Nanobody mutations against an unannotated Lentimonas protein

The nanobody covers a surface formed by two stretches of its target: a pair of helices with their connecting loop, and the end of a later helix with the short tail that follows. The target is an unannotated protein from an unclassified Lentimonas, and may be just one domain of it. All structures and binding effects here are computational predictions, with no experimental measurement behind them.

Target sequence: MSSASTYKTTTAPHRRSTPKPKEFTPTAANIQALREALSLSKAAFAREVGVSPASINNWEKKTGTLNIHPDSLKKLKRLYESKEQ

Starting nanobody (VHH): QVQLVESGGGLVQAGGSLRLSCAASGFTIPIAGMWWYRQAPGKEREWVAAINWEKGWTWYADSVKGRFTISRDNAKNTVYLQMNSLKPEDTAVYYCNVRAKDSRGNYYEYWGQGTQVTVSA

A model of the two together, with the target as the first chain:
Amino acid sequence: MSSASTYKTTTAPHRRSTPKPKEFTPTAANIQALREALSLSKAAFAREVGVSPASINNWEKKTGTLNIHPDSLKKLKRLYESKEQ
Amino acid sequence: QVQLVESGGGLVQAGGSLRLSCAASGFTIPIAGMWWYRQAPGKEREWVAAINWEKGWTWYADSVKGRFTISRDNAKNTVYLQMNSLKPEDTAVYYCNVRAKDSRGNYYEYWGQGTQVTVSA
């Protein structure tokens, strides 16, 4: 029951069909999703991105595409693009 | 009490392989993720590989992608770093870093003592 039907309706990536990296769009939702996927507190994420924890708090509260300093955006994109699975 | 036991470091010739292990014990809140960092003499600590505990997603620094593989054994609360095609520039102290998340969403970070990896030319 559970495996056959669910398996056929699920998009399951395999090595050849690994999704192409989408360009990372810096929105509050995307930043929070990346941080939580990496299991990082706001403070730890700030350290990896090179900003203050207050900046992470601010970013995760805003709407729309954020205006982020290019150095920080590069680090965000690098983390996003580093994912293998 | 929380303990992280790292093992697997040593001296190896360029082109060789090593497998690092980090066994976590004593956690009363769930492990959320595990990371490997490294620090070479005179350089800043850098991130190497990460794994999300629940989903099994992995991330790799560009300098190790294709050569290093992070994996986990959930039953043993252990993370591994398989390091292949080692180069002298991989010489560093490698640190296990474990992150746990409680039911309120607070993260806790724990560091191992580090294990030396030395790759000779």
């Amino acid at each position: 029951m559970s495996s056959a039907s669910t398996y056929k309706t699920t998009t399951a990536p395999h090595r050849r069909s690994t999704p192409k990296p989408k360009e990372f769009t810096p929105t509050a939702a995307n930043i929070q999703a990346l941080r939580e996927a990496l299991s990082l507190s706001k403070a730890a994420f700030a350290r990896e991105v090179g900003v203050s924890p207050a900046s992470i708090n601010n970013w995760e509260k805003k709407t729309g595409t954020l205006n982020i300093h290019p150095d920080s955006l590069k680090k965000l994109k690098r983390l996003y693009e580093s994912k293998e699975q | 009490q929380v303990q992280l036991v790292e093992s697997g470091g040593g001296l190896v010739q360029a082109g060789g392989s090593l497998r690092l292990s980090c066994a976590a014990s004593g956690f009363t809140i769930p492990i959320a993720g595990m990371w490997w960092y490294r620090q070479a003499p005179g350089k800043e600590r850098e991130w190497v590989a990460a794994i999300n505990w629940e989903k099994g997603w992995t991330w790799y620094a560009d300098s190790v992608k294709g050569r290093f593989t992070i994996s986990r054994d959930n039953a043993k609360n252990t993370v591994y770093l398989q390091m292949n095609s080692l180069k002298p520039e991989d010489t560093a102290v490698y640190y296990c870093n474990v992150r746990a998340k409680d039911s309120r969403g607070n993260y806790y970070e724990y560091w191992g003592q580090g294990t030396q990896v030395t790759v000779s030319a």

Residues are numbered sequentially along each chain, not by an antibody scheme. All mutations are in the binder, and each round is compared with the template, the best design up to that point.

Round 1. I29V/T58L changes Ile29 in CDR1, which has no steady target contact, and Thr58 in CDR2, whose backbone hydrogen-bonds to that of target Glu84. Predicted binding improves, and the variant becomes the template. Val29 stays clear of the target and Leu58 keeps the backbone bond, so the contacts do not explain the gain, and neither mutation can take the credit alone.

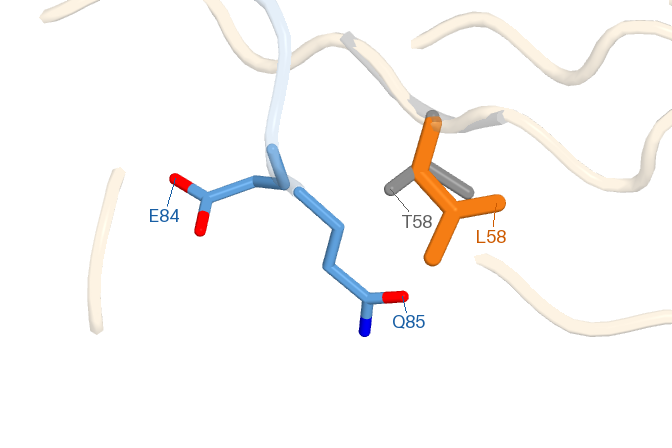
T58L beside target Glu84 and Gln85, with the old side chain in gray, the new one in orange and target residues in blue. Dashes in these pictures mark polar contacts in a single prediction; the text counts only contacts that most of the models share.

Round 2. N52I/L58D replaces two CDR2 residues that hydrogen-bond to the target backbone, Asn52 at Ala37 and Leu58 at Glu84. The modelled complex seems far more loosely bound, and the variant cannot be placed reliably. Isoleucine lacks the amide that made the first bond, and aspartate brings a negative charge near target Glu84; either could be responsible.

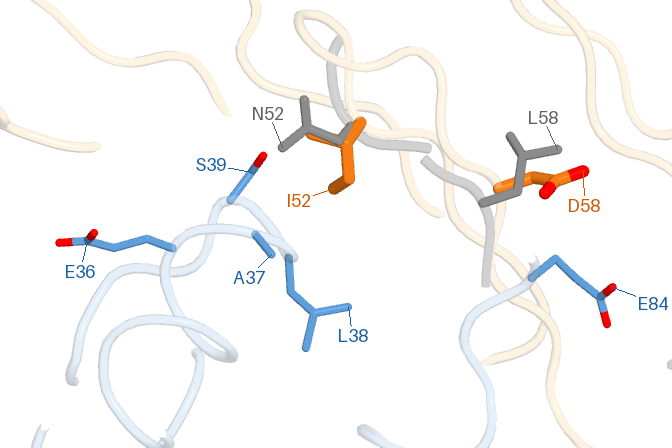
N52I/L58D on the template's pose, with target Glu36 to Ser39 and Glu84.

Round 3. N52S alone shortens the side chain that bonds to the backbone of target Ala37. This hurts predicted binding badly. Ser52 only grazes Ala37, and binder Tyr60 loses a hydrogen bond to target Ser82, although binder Trp59 picks up target Leu34. Serine is polar but probably too short to stand in for asparagine.

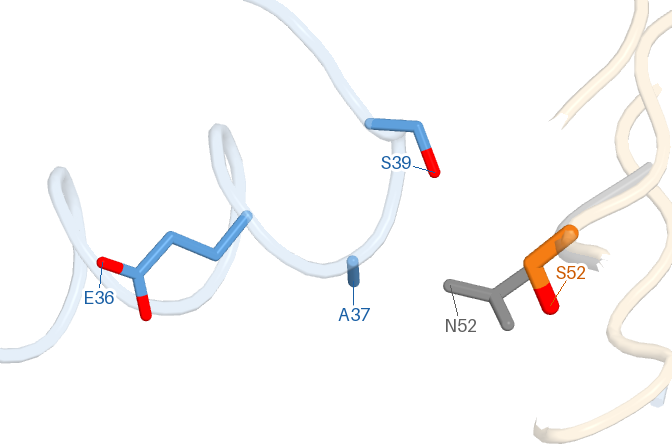
N52S with target Glu36, Ala37 and Ser39.

Round 4. W35G removes a CDR1 tryptophan that rests against target Leu38 and Leu40 and hydrogen-bonds to the Leu38 backbone. Binding is expected to be much weaker. Gly35 makes no lasting contact, and new hydrogen bonds from binder Asn52 and Arg99 to target Ser39 and Leu38 do not compensate. The indole likely matters because it both covers the leucines and donates a hydrogen bond.

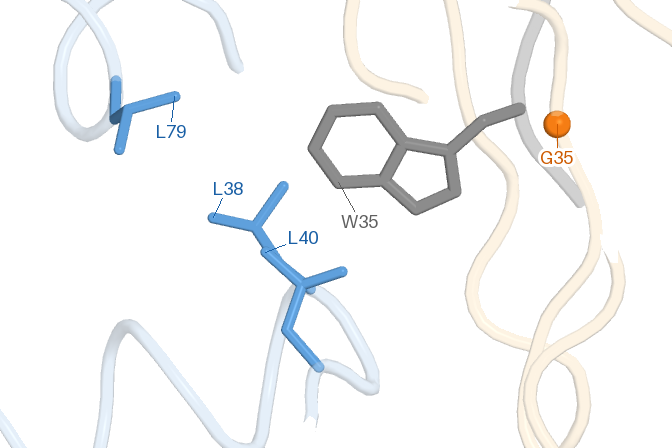
W35G with target Leu38, Leu40 and Leu79.

Round 5. W57Y/L58T swaps the CDR2 tryptophan lying against target Ala37 and Lys83, and restores threonine opposite target Glu84. Predicted binding is far worse than the template's. Thr58 keeps the backbone bond, but Tyr57 reaches only Lys83, and binder Tyr37 stops packing against target Glu48. The smaller ring may cover too little, though the reversion could also contribute.

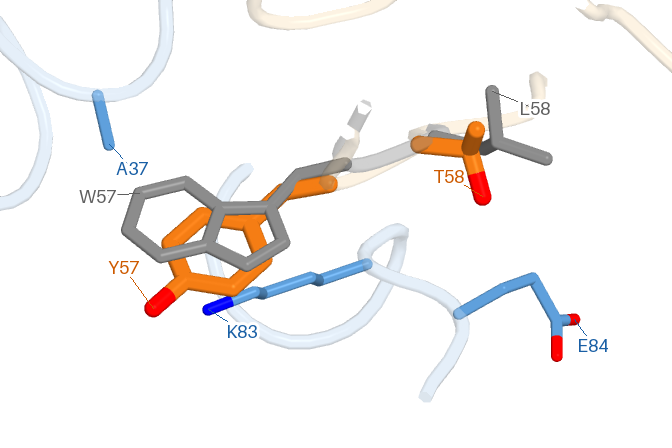
W57Y/L58T with target Ala37, Lys83 and Glu84.

Round 6. N52E/E109H alters Asn52, bonded to the backbone of target Ala37, and Glu109 in CDR3, which forms a salt bridge with target Arg47. The pair is a large predicted loss, with no dependable binding position. Glutamate cannot donate a hydrogen bond to a backbone carbonyl, and histidine lacks the negative charge for the bridge, so both mutations are suspect.

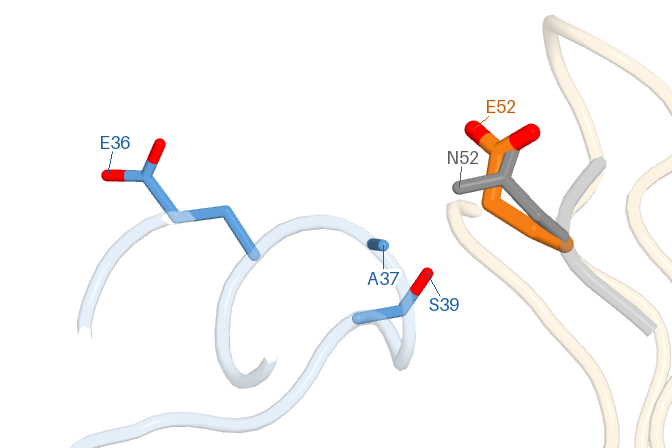
N52E on the template's pose, with target Glu36, Ala37 and Ser39.

Round 7. G33K puts a long, charged side chain on a CDR1 glycine that just brushes target Ser39. Predicted binding is sharply reduced, and the model finds no convincing fit. The binder probably sits too close to the target's loop here to make room for lysine.

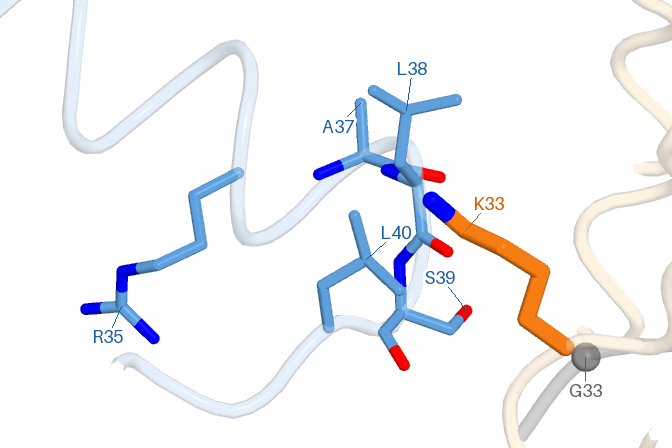
G33K on the template's pose, with target Arg35 and Ala37 to Leu40.

Round 8. N52R/R104G changes Asn52, the partner of target Ala37, and Arg104, a CDR3 residue without steady target contact. The computed complex seems much looser, and its arrangement is uncertain. Arginine can donate hydrogen bonds but may be too long for asparagine's place, while the glycine could make CDR3 floppier.

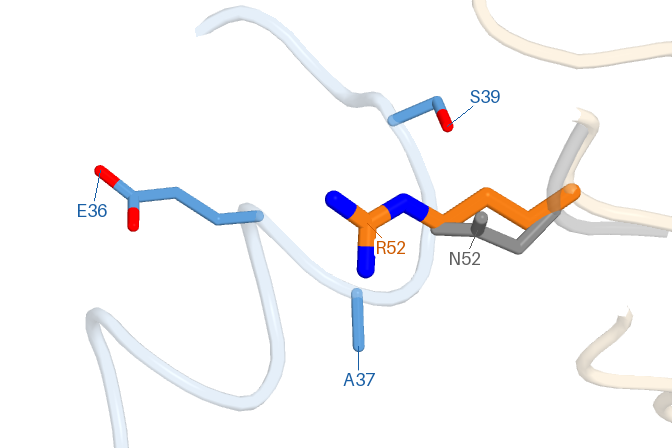
N52R on the template's pose, with target Glu36, Ala37 and Ser39.

Round 9. W57Q/W59Y replaces two CDR2 tryptophans that both touch target Ala37 and Lys83, with Trp59 also reaching Leu38 and Ser82. The change does great harm to predicted binding. Tyr59 keeps those neighbours, and new hydrogen bonds run from Tyr59 and Gln57 to the backbones of target Ala37 and Glu84, respectively. However, Gln57 leaves Ala37, and binder Tyr60 loses a bond to target Ser82. The added polar contacts apparently cannot replace two broad rings.

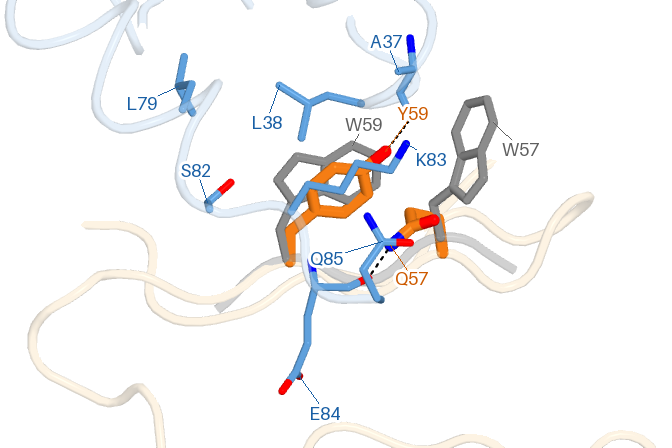
W57Q/W59Y with target Ala37, Leu38, Leu79 and Ser82 to Gln85.

Round 10. N52Q/Y107T lengthens the amide bonded to target Ala37 and shrinks a CDR3 tyrosine that lies along target Ser39, Leu40 and Ser41. The prediction is for much weaker binding, with no trustworthy placement. Glutamine may overshoot its partner and threonine may leave the loop uncovered, but the two effects cannot be separated.

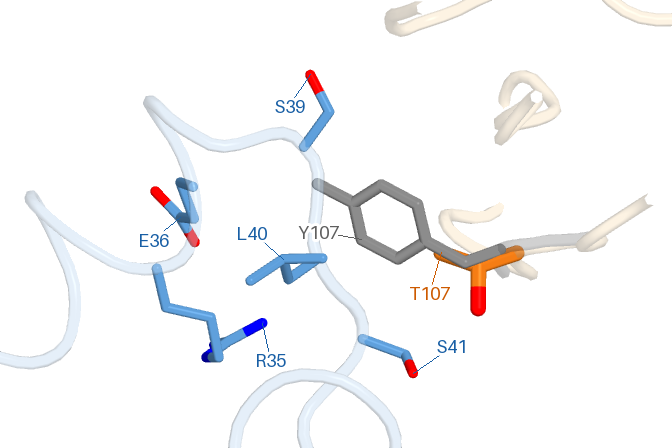
Y107T on the template's pose, with target Arg35, Glu36 and Ser39 to Ser41.

Round 11. A32S adds a hydroxyl to a CDR1 residue whose backbone hydrogen-bonds to target Ser39. Predicted binding is about on par with the template, which keeps Ala32. Ser32 makes the same bond, presumably because a main-chain contact is indifferent to so small a change.

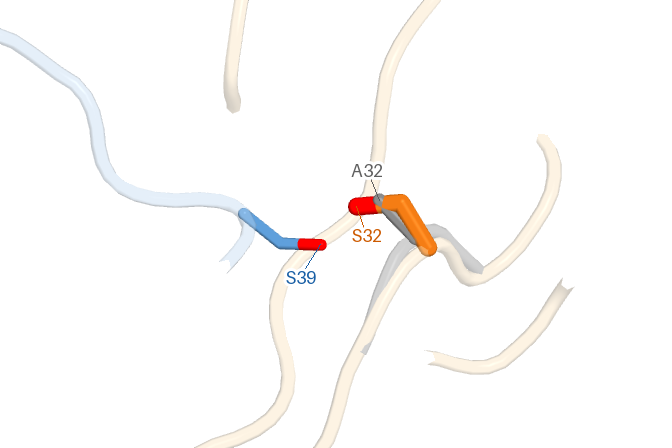
A32S with target Ser39.

Round 12. L58F enlarges the residue paired, backbone to backbone, with target Glu84. It is a large loss for modelled binding. Phe58 keeps that bond and adds contact with target Glu84 and Gln85, and binder Trp57 also meets Gln85. Yet binder Trp47 loses its contact with target Ser82, and binder Tyr60 its backbone pairing with it. The ring may reposition the target's tail at the expense of more useful contacts.

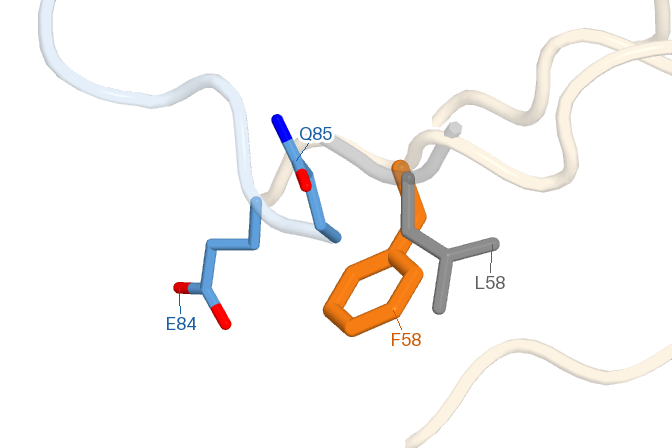
L58F with target Glu84 and Gln85.

Round 13. W57F puts a smaller aromatic in place of the tryptophan against target Ala37 and Lys83. Binding is predicted to be reduced. Phe57 touches the same two residues, so the contacts offer no clear explanation. A single ring may simply bury less surface, which would also fit the tyrosine and glutamine variants.

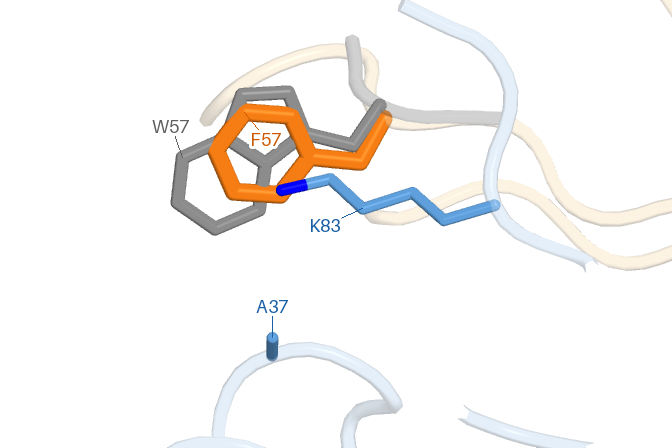
W57F with target Ala37 and Lys83.

Round 14. R99H replaces a CDR3 arginine that leans on target Leu40 and lies close to the like-charged target Arg47. The modelled complex seems more tightly bound, and this variant becomes the template. His99 keeps the Leu40 contact, and binder Asn52 gains a hydrogen bond to target Ser39. A mostly uncharged ring probably relieves the repulsion while preserving the packing.

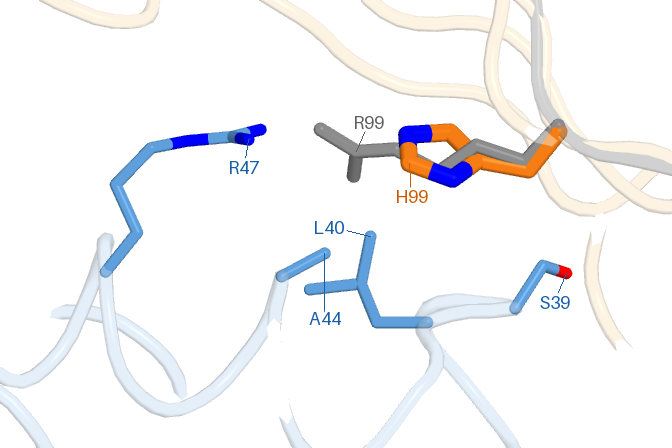
R99H with target Ser39, Leu40, Ala44 and Arg47, the earlier binder overlaid on the variant's pose.

Round 15. W59F/H99E changes His99, against target Leu40, and Trp59, which touches target Ala37, Leu38, Ser82 and Lys83 and now also hydrogen-bonds to the Leu79 backbone. Predicted binding suffers greatly. Both new residues keep the packing partners, but the Leu79 bond is gone, the binder shifts, and its Tyr60 loses a bond to target Ser82. Phenylalanine's lack of a donor may matter, and Glu99 forms no salt bridge with target Arg47 to offset it.

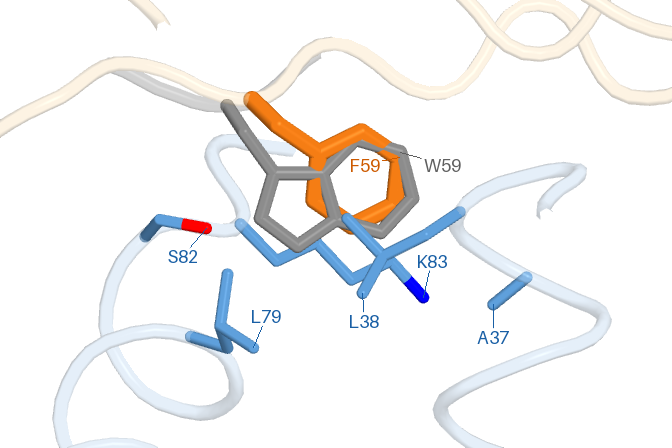
W59F with target Ala37, Leu38, Leu79, Ser82 and Lys83.

Round 16. Y107R/E109L replaces the tyrosine along target Ser39 to Ser41 and the glutamate paired with target Arg47. Much weaker binding is expected, and the model does not settle on a reliable complex. Removing the bridge while adding positive charge plausibly sets CDR3 against target Arg47, and the aromatic cover is lost too.

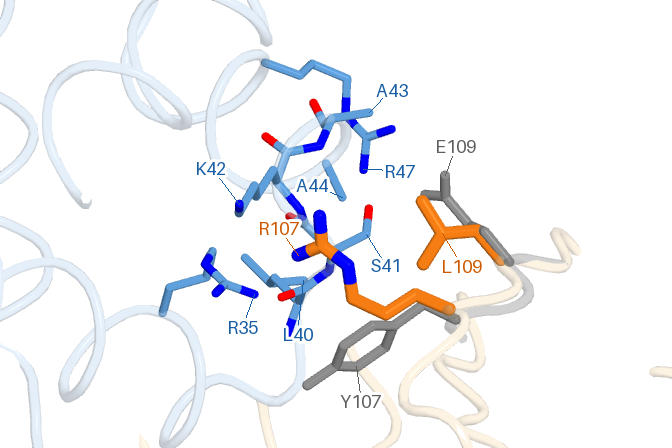
Y107R/E109L on the template's pose, with target Arg35, Leu40 to Ala44 and Arg47.

Round 17. N97R/Y107E changes CDR3's Asn97, in marginal contact with target Arg47, and Tyr107, along target Ser39 to Ser41. Computed binding falls far below the template's. Arg97 only skims target Leu40 and Ala44, and Glu107 holds just Ser41. Binder Trp59 loses its bond to target Leu79, though a few contacts appear elsewhere. Reduced cover of the loop and a positive charge in the vicinity of target Arg47 are both possible causes.

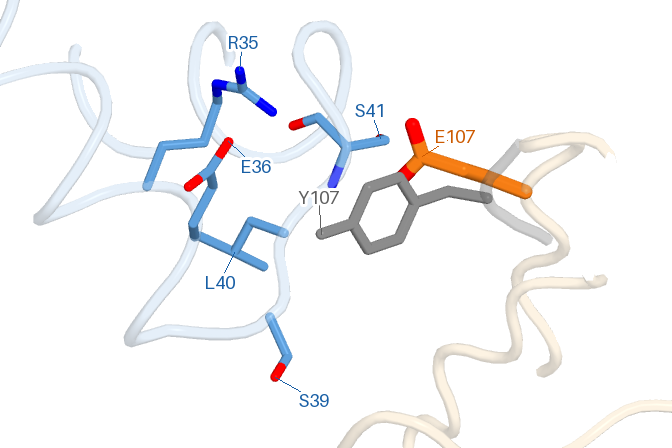
Y107E with target Arg35, Glu36 and Ser39 to Ser41.

Round 18. A32Y/W59I enlarges the residue bonded to target Ser39 and shrinks the tryptophan spanning target Ala37, Leu38, Leu79, Ser82 and Lys83. The pair is a predicted loss. Tyr32 keeps its backbone bond and adds packing with target Ser39 and Leu40, while binder Tyr107 loses Ser39. Ile59 gives up target Ala37 and Leu79, and binder Tyr60 again loses a bond to target Ser82. Tyr32 may partly offset a poorer fit at 59, but neither mutation is tested alone.

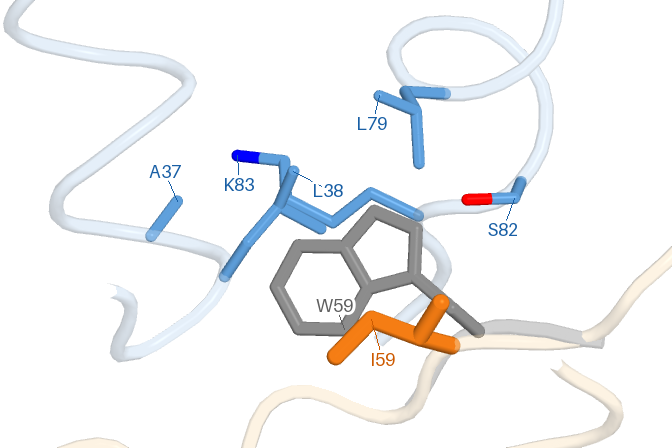
W59I with target Ala37, Leu38, Leu79, Ser82 and Lys83.

Round 19. G56I/L58I changes CDR2's Gly56, which has no steady target contact, and Leu58, paired with the backbone of target Glu84. Predicted binding is essentially unchanged, and the template stays. Ile56 makes no lasting contact either, while Ile58 keeps the bond and also rests against Glu84. A similarly sized aliphatic residue appears to be tolerated at 58.

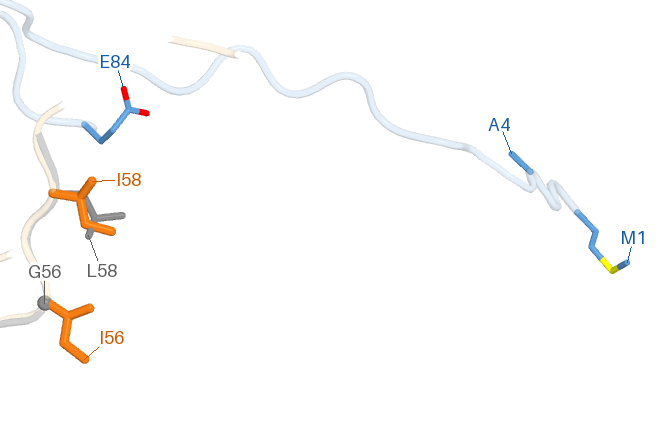
G56I/L58I with target Met1, Ala4 and Glu84.

The best design overall comes from round 14 and carries I29V/T58L/R99H. It is predicted to bind far better than the starting nanobody, and its interface is modelled with confidence.

Final sequence: QVQLVESGGGLVQAGGSLRLSCAASGFTVPIAGMWWYRQAPGKEREWVAAINWEKGWLWYADSVKGRFTISRDNAKNTVYLQMNSLKPEDTAVYYCNVHAKDSRGNYYEYWGQGTQVTVSA

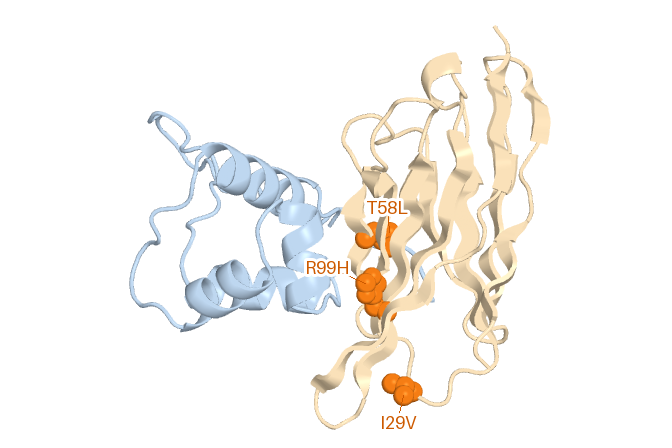
The whole final complex, with the target in pale blue, the binder in pale orange and the side chains that differ from the start as orange spheres.

Against target Ala37 to Ser41, the predictions favor broad aromatic cover with well-placed hydrogen bonds. Single mutations support binder Trp35 over the two leucines, Asn52 at the Ala37 backbone, and Trp57 across Ala37 and Lys83. Binder Trp59 and Tyr107 also look important, though they are only changed alongside other residues. Position 33 is best left as glycine, while 32 bonds through its backbone and accepts alanine or serine.

Along target Ser82 to Glu84, the predictions favor preserving the backbone pairing of binder residues 58 and 60, with leucine or possibly isoleucine at 58. Near target Arg47, they favor histidine at binder position 99 and, on less direct evidence, the Glu109 salt bridge. The changes to avoid are smaller replacements for these tryptophans, substitutes for Asn52, bulky side chains such as lysine at 33 or phenylalanine at 58, and positive charge facing target Arg47.